The target was a DUF3319 domain-containing protein from Thaumasiovibrio.

Target sequence: MRQRVFHRGVTIDNPTGEPGHWQAKVQGHDVKGELDAIKKSIDWSTEMRTFISPEQVANHNASLGKKEKPQTKTDTHLGFKIINDTGKDNEWYLIVKGQLLKGSLPAVKAFLDKNIDKIKA

Starting binder: SNREELAKEGLKILKKLKKEDPEIGEKLYRRFVKMFNEYDDDEMLSLAIAYMQQTYKEIKKKKSQ

A model of the two together, with the target as the first chain:
């Protein structure tokens, strides 16, 4: 059965309904493959402003090591994602001005509040 | 954690890129950090690191010719 998905303004079409028969045009390239790989190719071209095929995405992901994903907590403050994937109160981390900042959630939020003008200048 | 290690790896290669080509280094830094902040996707971060490592190799290769 024909299926259609819209992702970030791109039409991803599946004329047959079979897995792996998804197709789209991404940065002028006709691509085919799995829906998730095509979506990631679209996300990549949006953020990195260069083309990567769904096959290259899938091949890279297949080469990743097997690691258990710990329970992750996130918070967003002033546009920064602050992450804690260990559960320890002082192990909230984020990227600021080319550095990894780490500490308690209140401390990293206070740092952002005090320094946001310099960070975004 | 895997994501924290990816962040460290990304910042490490970005520092090397900024040293070799500050304009490319700053451009890729902004894209990497935007991706880190806006996506909950370690696979995208890993892919970005691979891309930046390849870019670094290409810059070094051209400079050694």
């Amino acid at each position: 059965m024909r299926q259609r998905v819209f992702h970030r303004g791109v039409t991803i079409d599946n004329p047959t309904g079979e897995p792996g028969h998804w197709q789209a045009k991404v940065q002028g390239h006709d691509v085919k493959g799995e829906l998730d790989a095509i979506k990631k190719s679209i996300d990549w071209s949006t953020e990195m402003r260069t083309f990567i095929s769904p096959e290259q995405v899938a091949n890279h992901n297949a080469s990743l090591g097997k690691k258990e994903k710990p329970q992750t907590k996130t918070d967003t403050h002033l546009g920064f994602k602050i992450i804690n994937d260990t559960g320890k109160d002082n192990e909230w981390y984020l990227i600021v001005k080319g550095q990894l900042l780490k500490g308690s959630l209140p401390a990293v939020k206070a740092f952002l509040d005090k320094n946001i003008d310099k960070i975004k200048a | 954690s895997n994501r924290e290690e990816l962040a460290k790896e990304g910042l490490k290669i970005l520092k090397k890129l900024k040293k070799e080509d500050p304009e490319i280094g700053e451009k890729l830094y902004r894209r990497f950090v935007k991706m880190f902040n806006e996506y909950d996707d370690d696979e995208m971060l890993s892919l970005a690191i691979a891309y930046m490592q390849q870019t670094y190799k290409e810059i070094k290769k051209k400079k050694s010719q």

All structures and effects on binding were computed predictions, not measurements.

The predicted binding verdict on K8T/F32H/A48S was worse than the starting design, which remained the baseline. Binder Lys8, Phe32 and Ala48, one on each helix, had rested against target Leu100, Ile95 and Trp44, respectively. Their replacements hardly reached those partners, suggesting a loss of nonpolar packing.

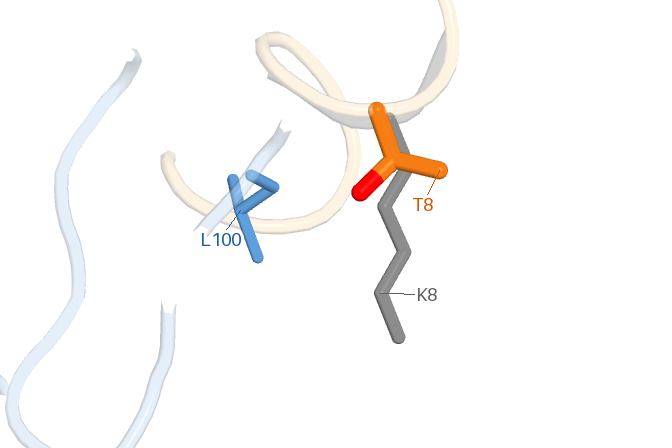
K8T is shown beside target Leu100, with the old side chain gray, the new one orange and the target blue. In every panel, a dashed line is a polar contact in that particular model; the description keeps to bonds found in a majority of the models.

With N2R/V33Q/M35I in place, the binder was predicted to outbind the baseline, and replaced it. Binder Arg2 hydrogen-bonded to the backbone of target Leu64, whereas asparagine had touched target Lys67. On helix 2, Gln33 bonded to the backbone of target Ile95, which valine had only grazed. Binder Ile35 kept target Glu47 and Met48 but lost Trp44, a cost the new bonds may have outweighed.

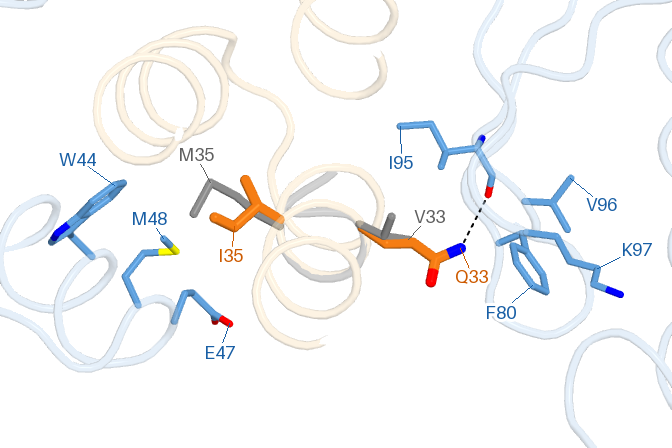
M35I and V33Q are shown with target Trp44, Glu47, Met48 and Ile95.

S1R kept predicted affinity about level and was not adopted. At the binder's tip, serine had touched and hydrogen-bonded to target Asp85. Arginine made a backbone hydrogen bond there but brought positive charge near target Lys69 and Lys88.

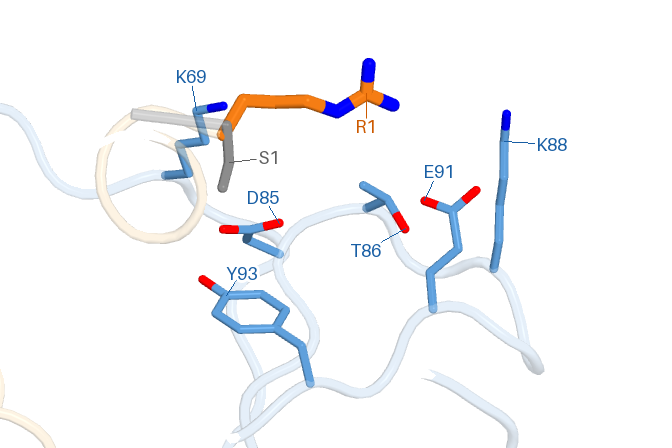
S1R is shown with target Lys69, Asp85 and Lys88.

With R31W/F32Q/D41R applied, computed binding fell sharply. Binder Arg31 had bonded to the backbone of target Met48, binder Phe32 had covered target Ile95, and binder Asp41 had paired with target Lys40. The mutant could not be placed reliably, so lost packing and charge repulsion were only possible causes.

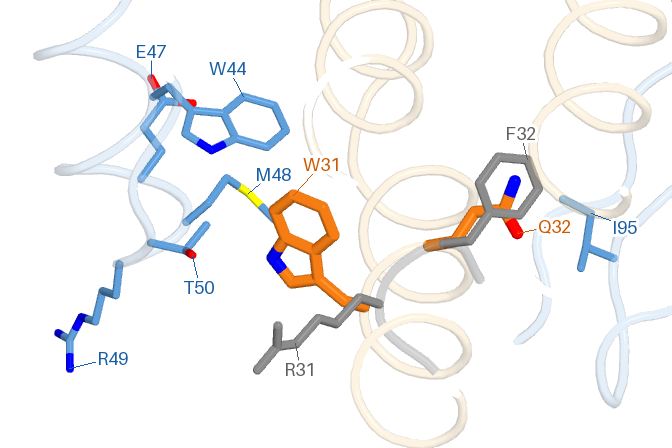
R31W and F32Q are shown with target Met48, Arg49 and Ile95.

Against the baseline, K34R/N37D/D42Q lost on predicted binding. Binder Arg34 preserved the salt bridge to target Glu47, and binder Gln42 stayed peripheral. Binder Asp37 bonded to target Lys81 through its own backbone, but lacked the asparagine amide that can donate a hydrogen bond, which may have mattered.

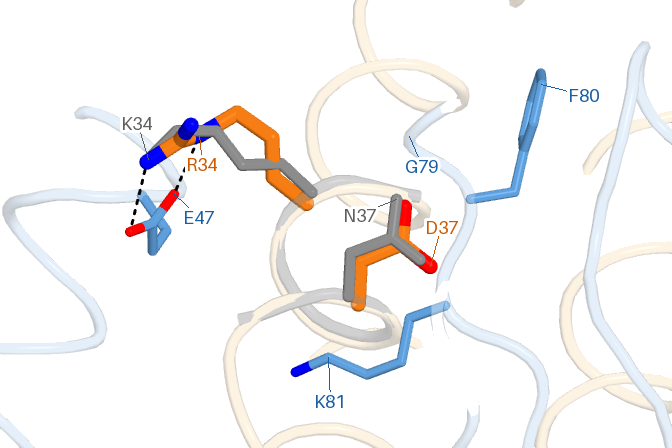
N37D and K34R are shown with target Glu47 and Lys81.

For Y29F/D40G/M44H, the computed verdict was much weaker binding, with no trustworthy placement. Binder Tyr29 had hydrogen-bonded to the target backbone at Lys97 and Gly98, which requires the hydroxyl that phenylalanine lacks. The changes also removed binder Asp40, a salt-bridge partner for target Lys81, and binder Met44, which had lain along the target helix around Trp44.

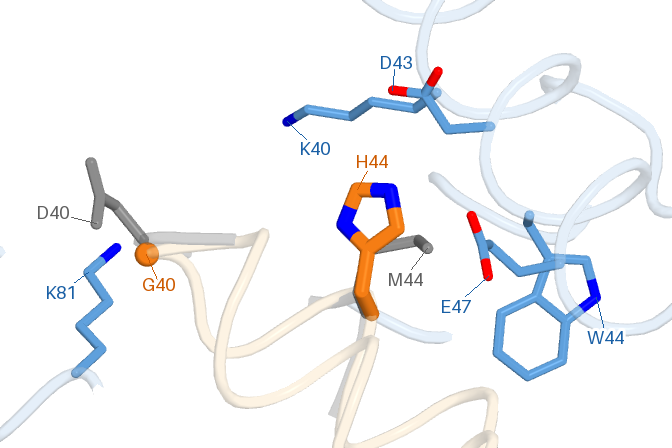
M44H and D40G are shown with target Lys40, Asp43, Trp44, Glu47 and Lys81.

With L11Y in place, the binder was predicted to fall far short of the baseline. On helix 1, leucine had nestled against target Ile95, Gly98, Gln99 and Leu100. Tyrosine lost Gln99 and Leu100, and binder Tyr29 came off target Ile95, suggesting that the larger ring disturbed a closely fitted patch.

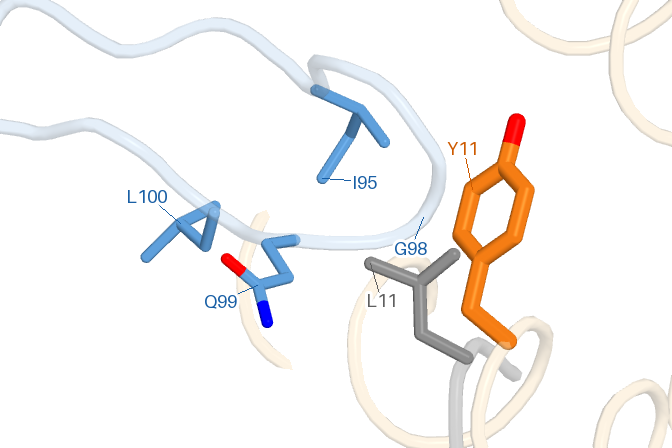
L11Y is shown with target Ile95, Gly98, Gln99 and Leu100.

E43V raised predicted affinity and joined the baseline. On helix 3, glutamate had formed a salt bridge with target Lys40 and a hydrogen bond with target Asn61. Valine simply leaned on Asn61, while binder Leu47 gained target Ile52. The polar contacts perhaps had not repaid the cost of stripping water from a carboxylate.

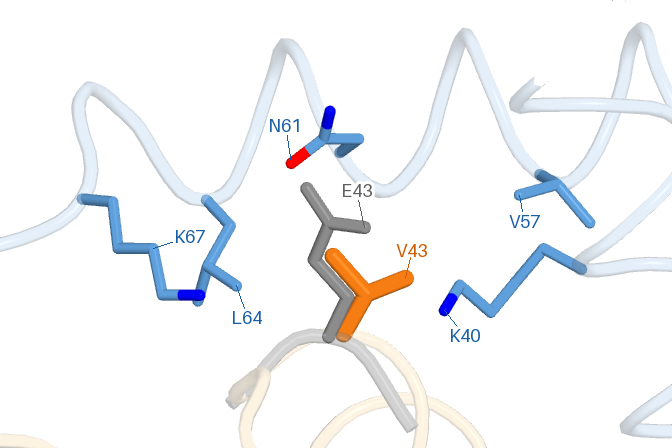
E43V is shown with target Lys40, Asn61 and Leu64.

With L28W/F36L/Y39F applied, modelled binding was greatly reduced. Binder Trp28 gained packing against target Met48, but binder Leu36 no longer reached target Tyr93 and Leu94. In the binder's loop, Phe39 kept tyrosine's packing without its hydrogen bonds to target Arg8 and Glu47. Either loss could have driven the drop.

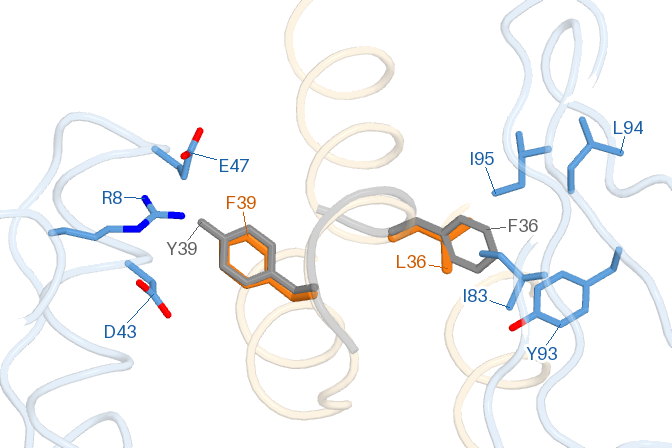
Y39F and F36L are shown with target Arg8, Glu47, Tyr93 and Leu94.

Against the baseline, E4R/I49V/A50I won on predicted binding and was carried forward. Binder Arg4 removed glutamate's like-charge approach to target Asp85 and made a backbone hydrogen bond to target Tyr93, but traded a salt bridge with target Lys102 for possible repulsion. On helix 3, Val49 made no lasting contact and Ile50 just brushed target His60. The contacts did not clearly explain the gain.

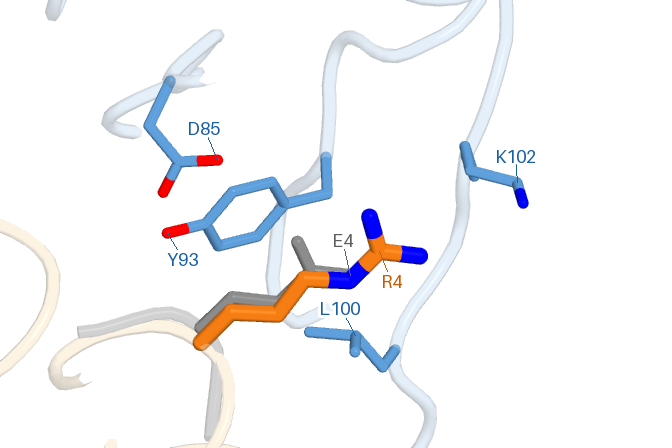
E4R is shown with target Asp85, Tyr93, Leu100 and Lys102.

The predicted verdict on Y39F/S46D/L47S was far poorer binding. Binder Phe39 again lacked the hydrogen bonds to target Arg8 and Glu47. Binder Asp46 still bonded to target His60, but the small Ser47 beside it lost leucine's packing against target Ile52 and His60. Both polar and nonpolar losses probably contributed.

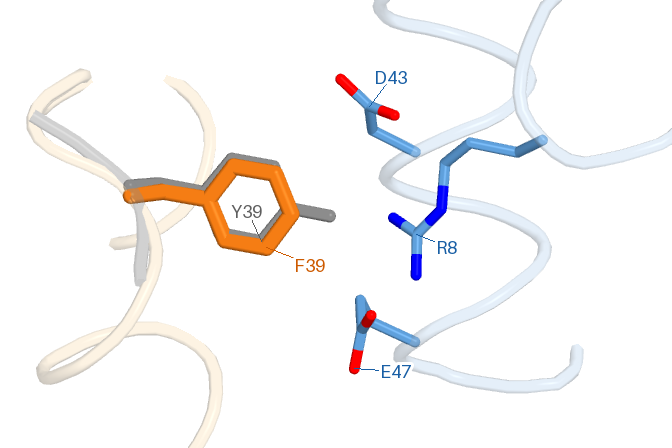
Y39F is shown with target Arg8, Asp43 and Glu47.

With S1E/D41N/L47H in place, the binder was expected to trail the baseline badly. Binder Glu1 held target Asp85 only by a backbone bond, and binder Asn41 exchanged the salt bridge to target Lys40 for contact with His60. Binder His47 kept target Ile52 but lost Trp44 and His60, suggesting that a polar ring suited this site poorly.

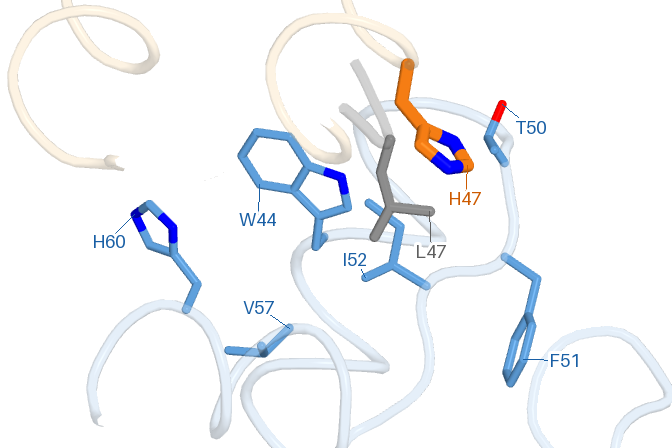
L47H is shown with target Trp44, Ile52 and His60.

Y39E lowered predicted affinity steeply. Binder Tyr39 had lain against target Asp43 and Glu47 while hydrogen-bonding to Arg8 and Glu47. Glutamate formed a salt bridge with Arg8, but gave up the packing and set a negative charge near Asp43. This acidic surface apparently preferred a neutral ring with a hydroxyl.

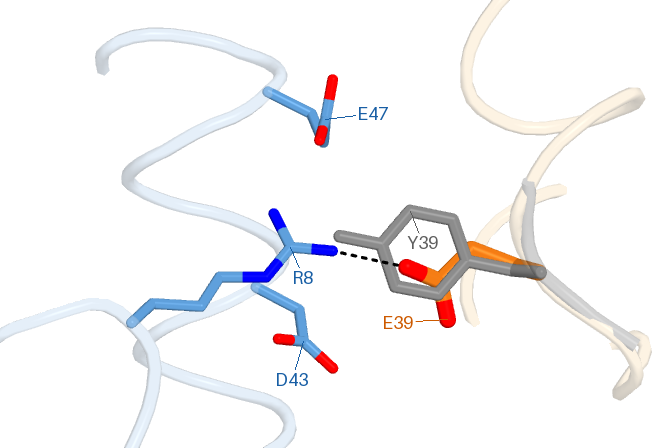
Y39E is shown with target Arg8, Asp43 and Glu47.

With R4E/Q33V/V43G applied, computed binding was reduced. Binder Glu4 recovered its salt bridge to target Lys102, but binder Val33 could not bond to the backbone of target Ile95. Binder Gly43 scarcely met target Asn61 and, being flexible, may also have loosened helix 3.

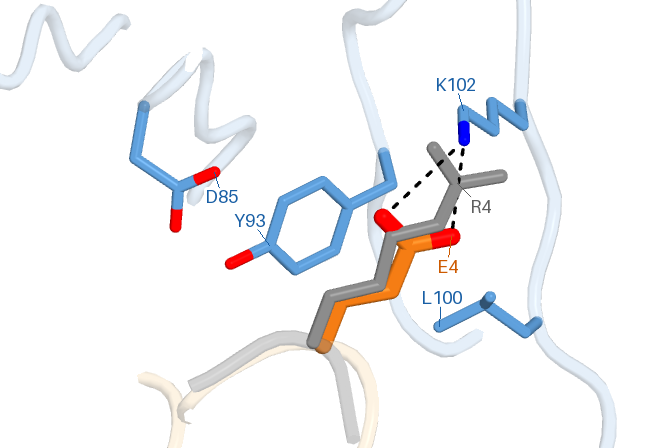
R4E is shown with target Asp85, Tyr93, Leu100 and Lys102.

Against the baseline, R4Q/F32Y/L47F lost on modelled binding. Binder Gln4 replaced the like-charge approach to target Lys102 with a hydrogen bond, binder Tyr32 stayed on target Ile95, and binder Phe47 added target Val57 to leucine's partners. These seemingly favorable contacts left the decline unexplained.

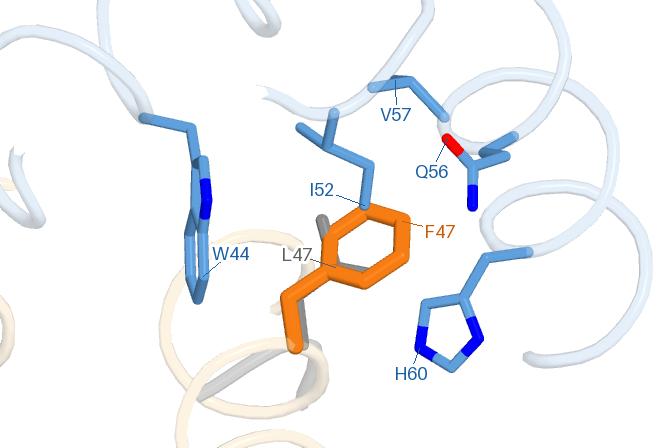
L47F is shown with target Trp44, Ile52, Val57 and His60.

For K8I/K34Y/F36L, the computed verdict was much worse binding. Binder Ile8 drew away from target Leu100, and binder Tyr34 touched target Glu47 without lysine's salt bridge. Binder Leu36 again missed target Tyr93 and Leu94, hinting that the phenyl ring mattered, although F36L was never tested alone.

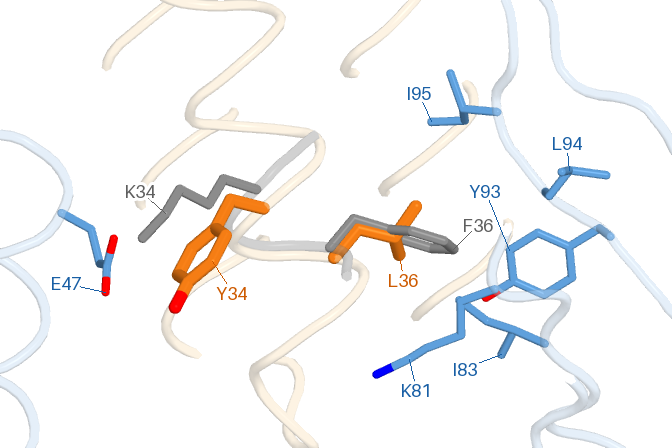
F36L and K34Y are shown with target Glu47, Ile83, Tyr93, Leu94 and Ile95.

With N37A/V43L/Y51W in place, the mutant was predicted to underperform the baseline. Binder Leu43 added target Lys40 and His60, and binder Trp51 kept tyrosine's partners. Binder Ala37 lost asparagine's packing against target Phe80 and its side-chain bonds to the Gly79 and Lys81 backbone, plausibly more than the added bulk could repay.

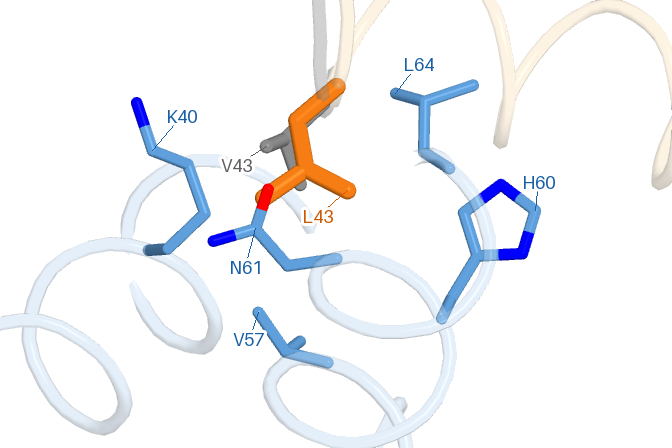
V43L is shown with target Lys40, His60 and Asn61.

R2E/Q33H/I50F lowered predicted affinity. Binder His33 retained the bond to target Ile95 and added packing there and on Phe80, while binder Phe50 settled against target His60. However, binder Glu2 lost the bond to target Leu64 and binder Phe32 left target Ile95, which may have outweighed those gains.

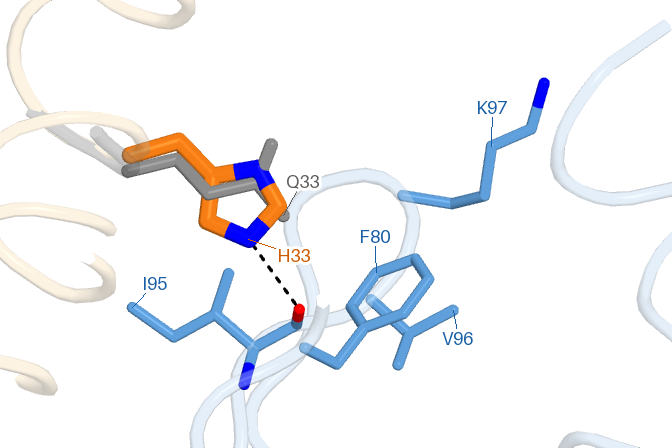
Q33H is shown with target Phe80 and Ile95.

With R31E/I35V/F36A applied, expected binding dropped severely, and no dependable arrangement emerged. On helix 2, Arg31 and Ile35 had both touched target Met48, and binder Phe36 had spanned target Ile83, Tyr93, Leu94 and Ile95. Shortening all three side chains, while reversing a charge, probably removed too much of the binding face.

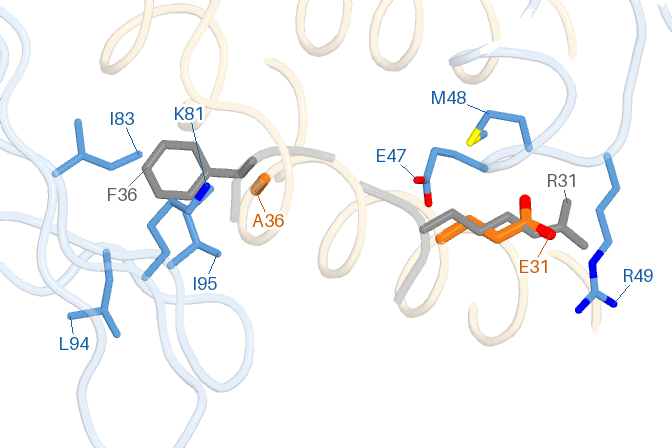
F36A and R31E are shown with target Met48, Arg49, Ile83 and Ile95.

The best design combined N2R/E4R/V33Q/M35I/E43V/I49V/A50I. It had a confidently modelled interface and was predicted to bind far better than the start.

Final binder: SRRRELAKEGLKILKKLKKEDPEIGEKLYRRFQKIFNEYDDDVMLSLAVIYMQQTYKEIKKKKSQ

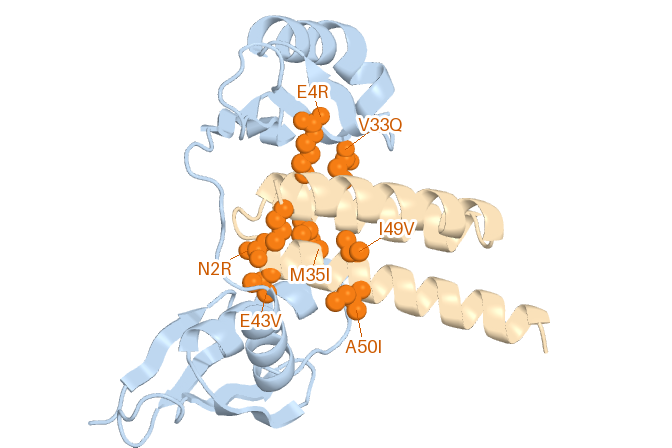
The final complex is shown with the target pale blue, the binder pale orange and the changed side chains as orange spheres.

Overall, the predictions favored close nonpolar packing on two target surfaces. Binder Leu11, Phe32 and Phe36 covered the strands around target Ile95, while binder Met44, Leu47, Ala48 and Tyr51 gathered around target Trp44. In the binder's loop, Tyr39 supplied both a ring and a hydroxyl to the patch formed by target Arg8, Asp43 and Glu47. The favored design also bonded to the target's backbone through binder Arg2, Tyr29, Arg31, Gln33 and Asn37, and kept salt bridges from binder Lys34, Asp40 and Asp41.

Single changes gave the clearest predicted preferences in the binder: leucine over tyrosine at 11, tyrosine over glutamate at 39, and valine over glutamate at 43. Combined changes argued, less directly, against shrinking Phe36, making position 32 or 47 polar, or removing the hydroxyl of Tyr39. An extra salt bridge or a larger side chain did not reliably improve predicted binding, especially when existing packing was lost.